# Mutating a nanobody against an eRF1 domain-containing protein

A phenylalanine in a loop offers a flat, nonpolar ring to a binder, right beside a charged arginine. Both belong to the target, an eRF1 domain-containing protein from Haladaptatus pallidirubidus, and the binder here is a 121-residue nanobody.

Target sequence: MRTRLLGTYSVEYATVQGLHQLVEKADEQLLDAEQREGRKRLDEFYSRLRDGDLVAYSIEEVEQAIRFGAVDTVLIASTVPRNQRKDLETSVEQQGGDDYVIASDTERGSQFVNAFSGVGALLRFPVK

Starting nanobody: EVQLVESGGGTVQPGGSLRLSCEVSGTGFTIIHMGWDRQAPGKQRELVATISDDGSIYYADSVKGRFAISRDKDKNTVYLEMNNLKPEDTAVYYCDVGVERNGIITRVGSWGQGTQVTVSS

In silico complex, binder last:
């Protein structure tokens, strides 16, 4: 069983207010960590694209890779419609992959949206 | 329910050989791919080899020419023949199987245990 650990939290809080504060702090830390990891994964995506190795882009290629169980990580721009994004995330997570939302208001994220319609994937193995 | 039985790990000298196997049992699913990952101490887990349902095979560059993956469809078993083993092949090896059930693909494997392969240096 694979576990993604972004932070460690105590569950000793007893009050409702204490629990709410803990959840809010954990959410902030998770968002920062996921944004940093997403940027690293986007850099890897561009690196693999240049090398022509273990990468997919466009919704059609990513969906085909999902059908073959080949997706390690899917990258989805924040501008992709929510329903499409949820469908991709669910499919990838069910096969043990990770997903990251890419902020579209950065130069790299804006280019990702413009060049690839905001959807790309890192693959475990090639798909044909 | 899907169950995996792994075997074949151990300790060998450099240049030695080992054969790993992983038998998949259960009903109600279609195997999409079978294969092996590995994780060395202090390193990220990496794909070693995979064989898809249609027979297509992929190897990591680090093992090409030395490892051979195969499957026995009658027994739903995947094998990894590891030849000319090197100290850098020392790792915990994990069976990794993709199954499809009712249109949903999931990965099944021994993520917490695996099997140890040690190549003496």
């Amino acid at each position: 069983m694979r576990t993604r650990l972004l932070g460690t939290y105590s569950v000793e809080y007893a009050t409702v207010q204490g629990l709410h504060q803990l959840v809010e702090k954990a959410d902030e830390q998770l968002l920062d960590a996921e944004q940093r990891e997403g940027r690293k994964r986007l850099d890897e995506f561009y690196s693999r694209l240049r090398d022509g190795d273990l990468v997919a882009y466009s919704i059609e290629e990513v969906e085909q890779a999902i059908r073959f169980g080949a997706v390690d990580t899917v990258l989805i721009a924040s501008t992709v419609p929510r329903n499409q994004r949820k469908d991709l995330e669910t499919s990838v997570e069910q096969q043990g992959g990770d997903d990251y939302v890419i902020a579209s208001d950065t130069e790299r994220g804006s280019q990702f949206v413009n060049a690839f319609s905001g959807v790309g994937a890192l693959l475990r193995f090639p798909v044909k | 329910e899907v169950q995996l039985v792994e075997s074949g790990g151990g300790t060998v000298q450099p240049g030695g050989s080992l054969r790993l196997s992983c038998e998949v049992s259960g009903t109600g699913f279609t195997i999409i791919h079978m294969g092996w990952d590995r994780q060395a101490p202090g390193k990220q887990r990496e794909l070693v080899a995979t064989i898809s349902d249609d027979g297509s095979i992929y190897y990591a560059d680090s093992v090409k020419g030395r490892f051979a993956i195969s499957r026995d469809k009658d027994k739903n078993t995947v094998y990894l023949e590891m030849n000319n083993l090197k100290p850098e092949d020392t790792a915990v090896y994990y069976c990794d199987v993709g199954v499809e059930r009712n249109g949903i693909i999931t990965r099944v494997g021994s993520w917490g245990q695996g099997t140890q392969v040690t190549v003496s240096s």

Numbering runs sequentially along each chain, without an antibody scheme. At the start, the binder's His33, Thr50 and Tyr58 gather around that phenylalanine, Phe125, while its Asp37 and Asp96 form salt bridges with target Arg124. Every structure and every gain, loss or tie below is computed, not measured.

## I104D

Is the I104D variant predicted to be a stronger or weaker binder than the starting design?

Result: Weaker. Binder Ile104, in CDR3, only grazes target Gln94, yet with aspartate there the nanobody has no reliable modelled position. So faint a contact does not explain the loss.

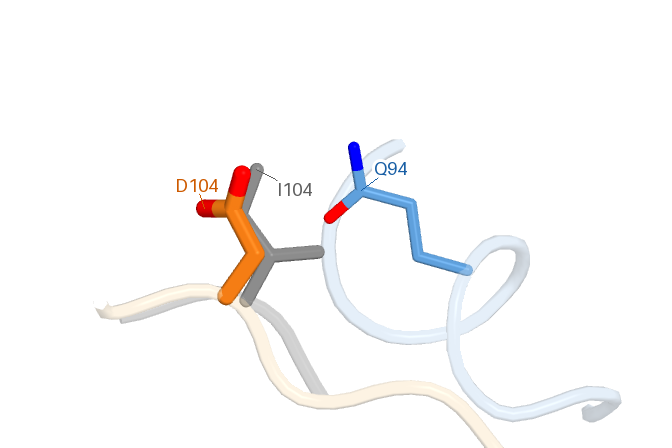
I104D near target Gln94, overlaid on the earlier pose, with the old side chain gray, the new one orange and the target blue. Dashes in these pictures mark polar contacts in a single prediction; the text counts only contacts that most of the models share.

## H33R+I104V

With H33R+I104V, does the binder become less sticky toward the target?

Result: Yes, it is predicted to be less sticky. His33, in CDR1, lay against target Gly69 and Phe125 and hydrogen-bonded to the Gly69 backbone; the variant has no dependable pose. A long, charged arginine may fit poorly there, but its effect cannot be separated from shortening binder Ile104.

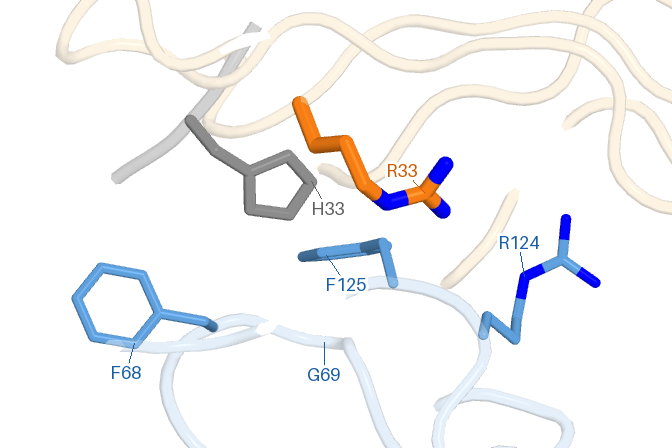
H33R with target Phe68, Gly69, Arg124 and Phe125.

## Y58S+D96S

Which direction does predicted affinity move with Y58S+D96S?

Result: Downward. Tyr58, in CDR2, rested on target Phe125 and Pro126, and Asp96, in CDR3, paired with target Arg124. Serine supplies neither a ring nor a charge, so either mutation could be why no clear binding mode emerges.

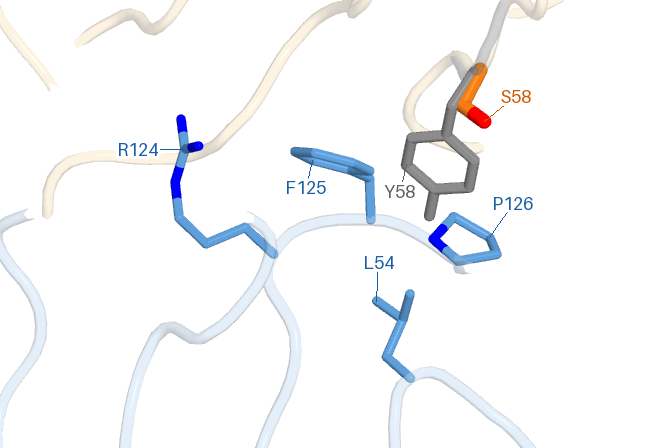
Y58S overlaid on the earlier pose, with target Leu54, Arg124, Phe125 and Pro126.

## I105L+V108I

What is the call on I105L+V108I: keep, cut or indifferent?

Result: Cut; predicted binding worsens. In CDR3, Ile105 leaned on target Arg67, while Val108 had no lasting contact. Both mutations are conservative, yet the pose becomes uncertain, and neither can be blamed alone.

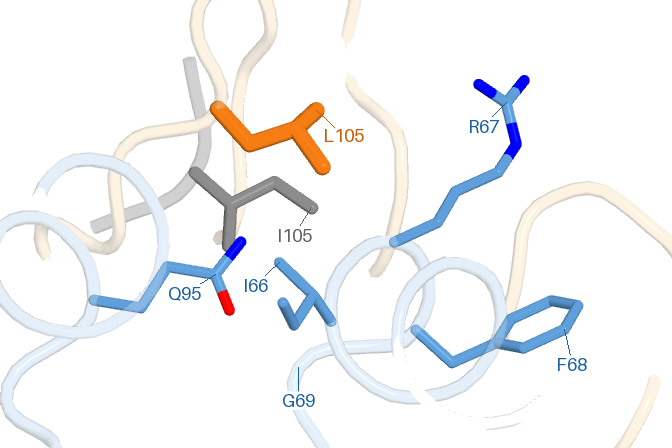
I105L with target Ile66 through Gly69 and Gln95.

## I105V

Would one anticipate the I105V variant to bind less well than the starting design?

Result: No, better binding is predicted, and this becomes the working design. Valine touches target Arg67 as isoleucine did, keeping the branched shape with one carbon fewer. The contacts do not show why that helps.

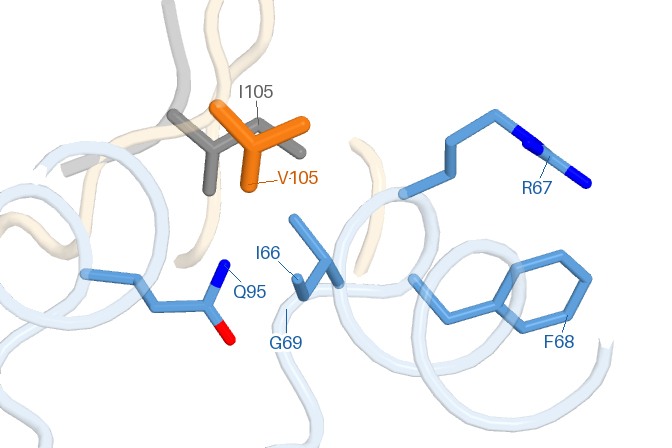
I105V with target Ile66 through Gly69 and Gln95.

## S52T

Is the S52T variant a stronger or weaker binder than the working design?

Result: Neither; it is predicted to be about on par. Ser52, in CDR2, just brushes target Phe125, and threonine, with its extra methyl group, sits against the ring. The closer contact brings no clear benefit, so serine stays.

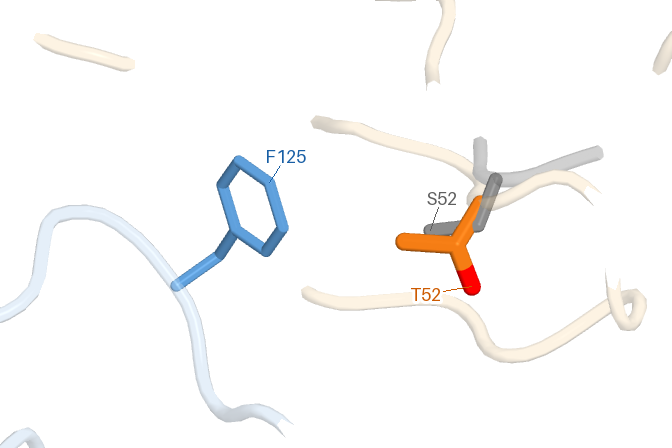
S52T beside target Phe125.

## D96M

Does D96M make the binder less sticky toward the target?

Result: Yes, far less sticky, by prediction. Neutral methionine cannot reproduce the salt bridge from binder Asp96 to target Arg124, and no convincing pose remains. Together with the earlier serine variant, this suggests the charge matters in this arrangement.

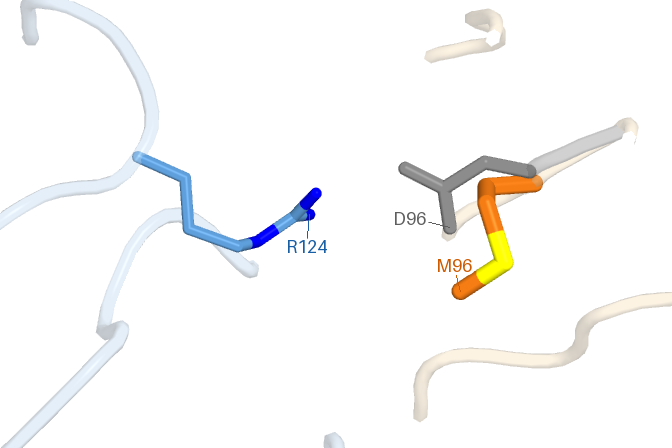
D96M overlaid on the earlier pose, with target Arg124.

## Y58T

Which way does predicted affinity move with Y58T?

Result: Sharply downward. In the working design, Tyr58 spans target Leu54, Phe125 and Pro126; with threonine, the binder cannot be placed reliably. This lone mutation suggests that the nonpolar patch needs the ring's reach and breadth.

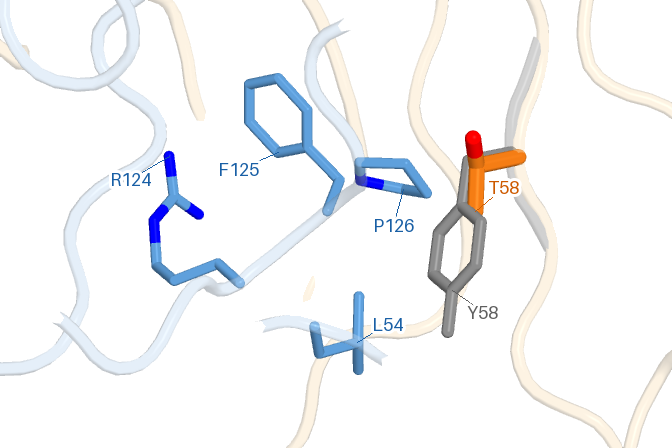
Y58T overlaid on the earlier pose, with target Leu54, Arg124, Phe125 and Pro126.

## S56F+G109S

Keep, cut or indifferent: what is your call on S56F+G109S?

Result: Keep; predicted binding improves, and both mutations join I105V in the working design. Ser56, in CDR2, had no stable contact, whereas Phe56 reaches target Phe125, Val127 and Lys128. Position 109, in CDR3, makes no steady contact before or after. The new ring is a plausible contributor, though neither mutation is tested alone.

The binder also shifts. Its Ile32 gains target Arg67, and its His33 trades Phe125 for Phe68 and a hydrogen bond to Gln95. Binder Tyr58 leaves target Leu54, and Asp96 loses its salt bridge to target Arg124, so that pairing appears dispensable in the new pose.

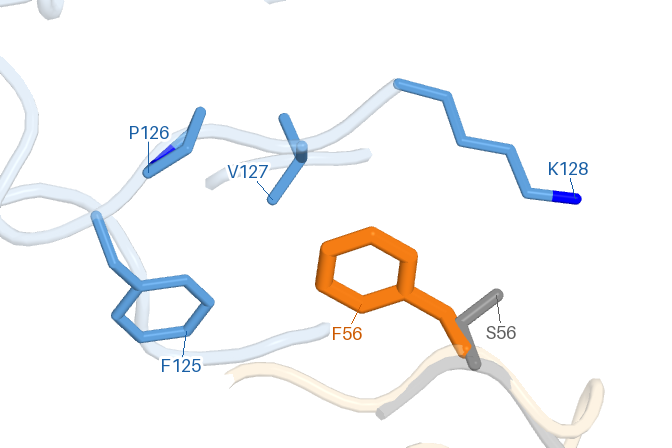
S56F with target Phe125 through Lys128, the old binder overlaid on the new pose.

## V105H

Would you expect the V105H variant to bind less well than the working design?

Result: Yes, much weaker binding is expected. Binder Val105 now lies against target Arg67 and Gln95, with a backbone hydrogen bond to Ser91. Histidine gives these up for target Phe68 as the pose moves, and binder Ile32 and His33 lose their links to Phe68 and Gln95, respectively. A polar ring seems ill suited to this spot.

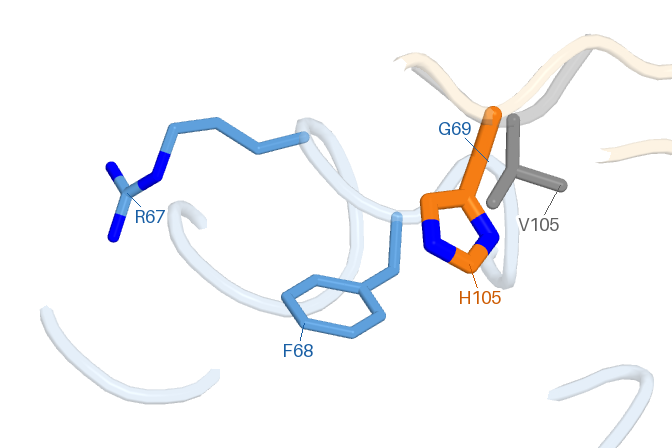
V105H with target Arg67, Phe68 and Gly69, the old binder overlaid on the new pose.

## S52T+Y58N

Is the S52T+Y58N variant stronger or weaker than the working design?

Result: Much weaker, in the prediction. Binder position 52 moves from target Phe68 to Phe125, while Asn58 holds neither of tyrosine's contacts with Phe125 and Pro126. The pose shifts, returning binder His33 to Phe125 and taking Ile32 off target Arg67. Losing the tyrosine is the likelier cause, since S52T was neutral alone, although in an earlier pose.

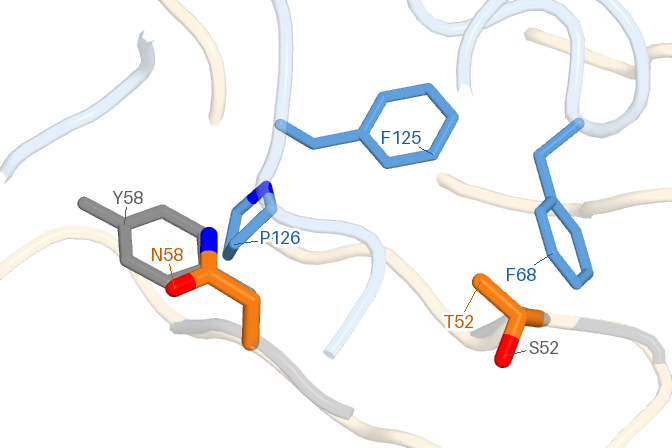
S52T+Y58N with target Phe68, Phe125 and Pro126, the old binder overlaid on the new pose.

## V105I

With V105I, does the binder become less sticky?

Result: No, it is predicted to become stickier, and isoleucine returns to the working design. It keeps valine's contacts with target Arg67, Gln95 and Ser91. Elsewhere, binder Phe56 exchanges target Lys128 for Phe68, which binder Ile32 leaves. Valine was preferred earlier, so the shifted pose may accommodate the extra carbon better, though the contacts at 105 do not show this.

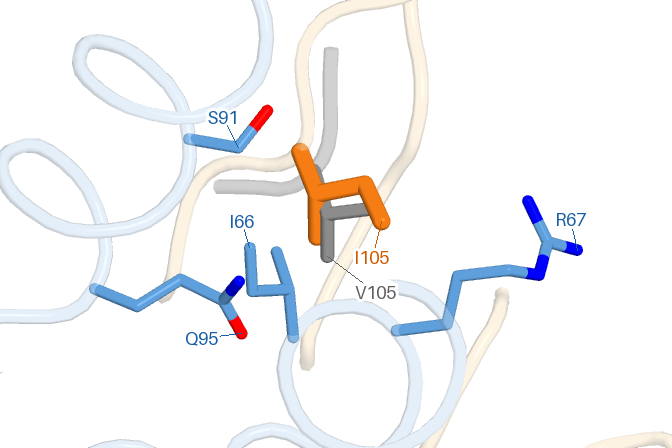
V105I with target Ile66, Arg67, Ser91 and Gln95.

## H33S+F56P

Where does predicted affinity go with H33S+F56P?

Result: Steeply downward. Binder His33 met target Phe68, Gly69 and Gln95, but serine merely skims Phe68 and Phe125. Binder Pro56 touches target Val127 and Lys128, giving up both phenylalanines. A salt bridge from binder Glu100 to target Arg67 also disappears. Removing two rings probably strips away useful packing, in shares that cannot be separated.

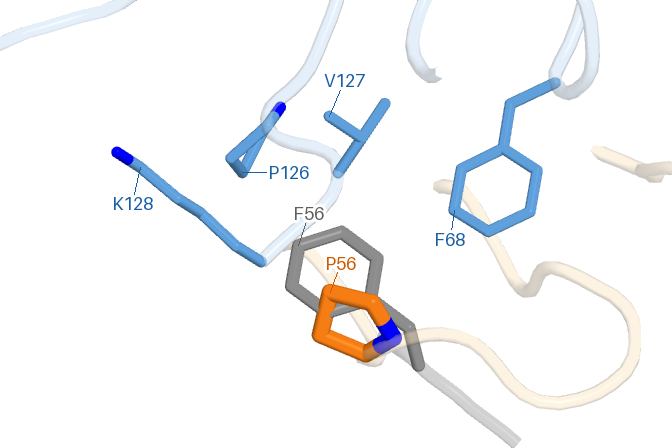
F56P with target Phe68 and Pro126 through Lys128, the old binder overlaid on the new pose.

## I105G

Is I105G one to keep, one to cut, or a matter of indifference?

Result: Cut; predicted binding worsens greatly, and no trustworthy pose is found. Glycine has no side chain to lay against target Arg67 and Gln95. Its flexibility may also loosen the stretch of CDR3 backbone that bonds to target Ser91.

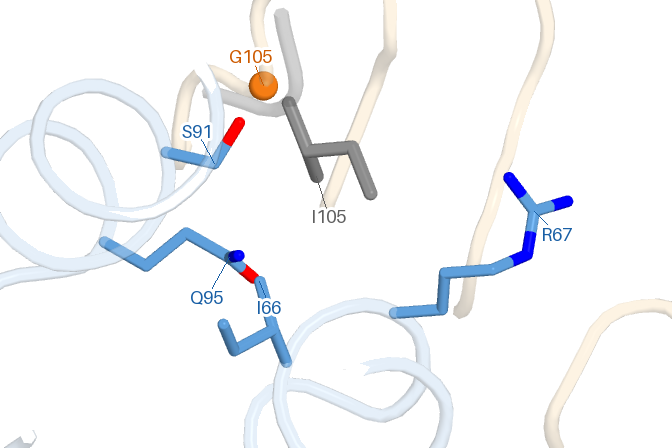
I105G overlaid on the earlier pose, with target Ile66, Arg67, Ser91 and Gln95.

## E100D+I105F

Would one anticipate E100D+I105F to bind less well than the working design?

Result: Yes, far weaker binding is predicted. In CDR3, Asp100 is a carbon shorter than glutamate and loses the salt bridge to target Arg67. Binder Phe105 retains Arg67 and Ser91 but not Gln95. Binder His33 also loses Gln95, and Phe56 leaves target Phe125. Too little reach at 100, too much bulk at 105, or both could be responsible.

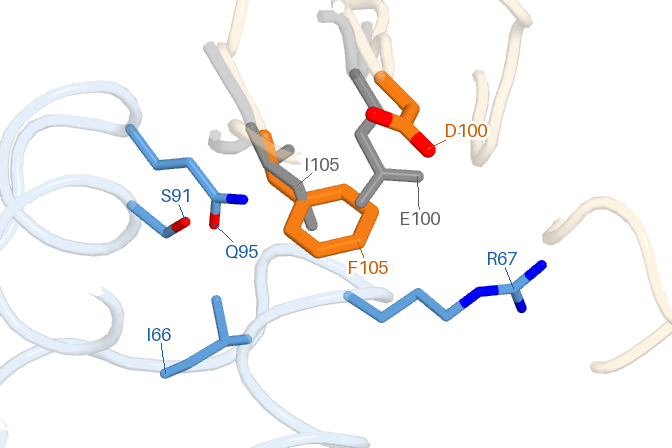
E100D+I105F with target Ile66, Arg67, Ser91 and Gln95.

## I32A

Does I32A give a stronger or weaker binder than the working design?

Result: A much weaker one is predicted. Ile32, in CDR1, rests against target Arg67, and with alanine the pose is unresolved. A lone methyl group probably cannot cover the arginine's nonpolar stem, and it may also support the loop less well.

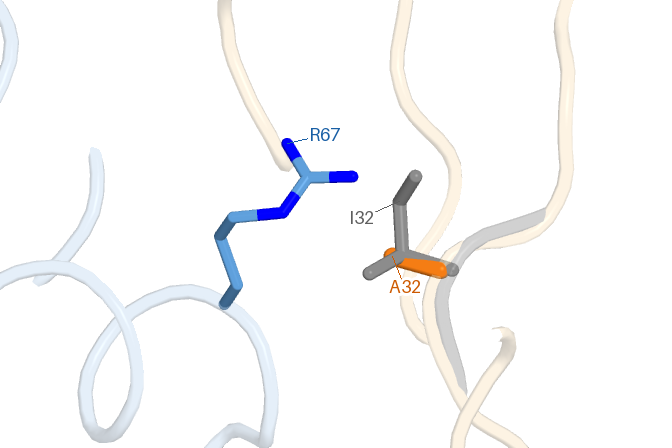
I32A overlaid on the earlier pose, with target Arg67.

## What the target wants

The best design is S56F+G109S, with position 105 back at isoleucine. It is predicted to bind far better than the start, with moderate confidence in its modelled interface.

Final sequence: EVQLVESGGGTVQPGGSLRLSCEVSGTGFTIIHMGWDRQAPGKQRELVATISDDGFIYYADSVKGRFAISRDKDKNTVYLEMNNLKPEDTAVYYCDVGVERNGIITRVSSWGQGTQVTVSS

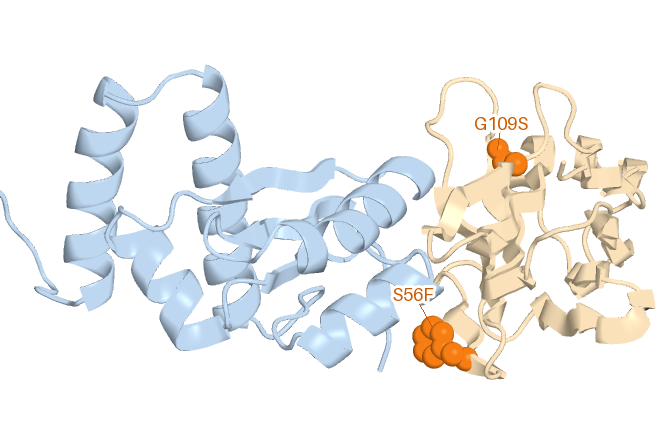
The whole final complex, with the target pale blue, the binder pale orange and the S56F+G109S side chains as orange spheres.

The predictions favor aromatic cover for the target's Phe125 loop: tyrosine at binder position 58 and, as tested alongside Ser109, phenylalanine at 56, which also reaches target Phe68. Around target Arg67, they favor isoleucine at binder position 32 and a branched nonpolar residue at 105, isoleucine in the final pose, with its backbone bonded to target Ser91.

The favored design also pairs Arg67 with binder Asp53 and Glu100, and sets binder His33 against target Phe68, Gly69 and Gln95, though none of these three binder positions is mutated alone. The predictions argue against small polar residues at 58, alanine at 32, glycine or histidine at 105 and, at least in the earlier pose, aspartate at 104 or methionine at 96.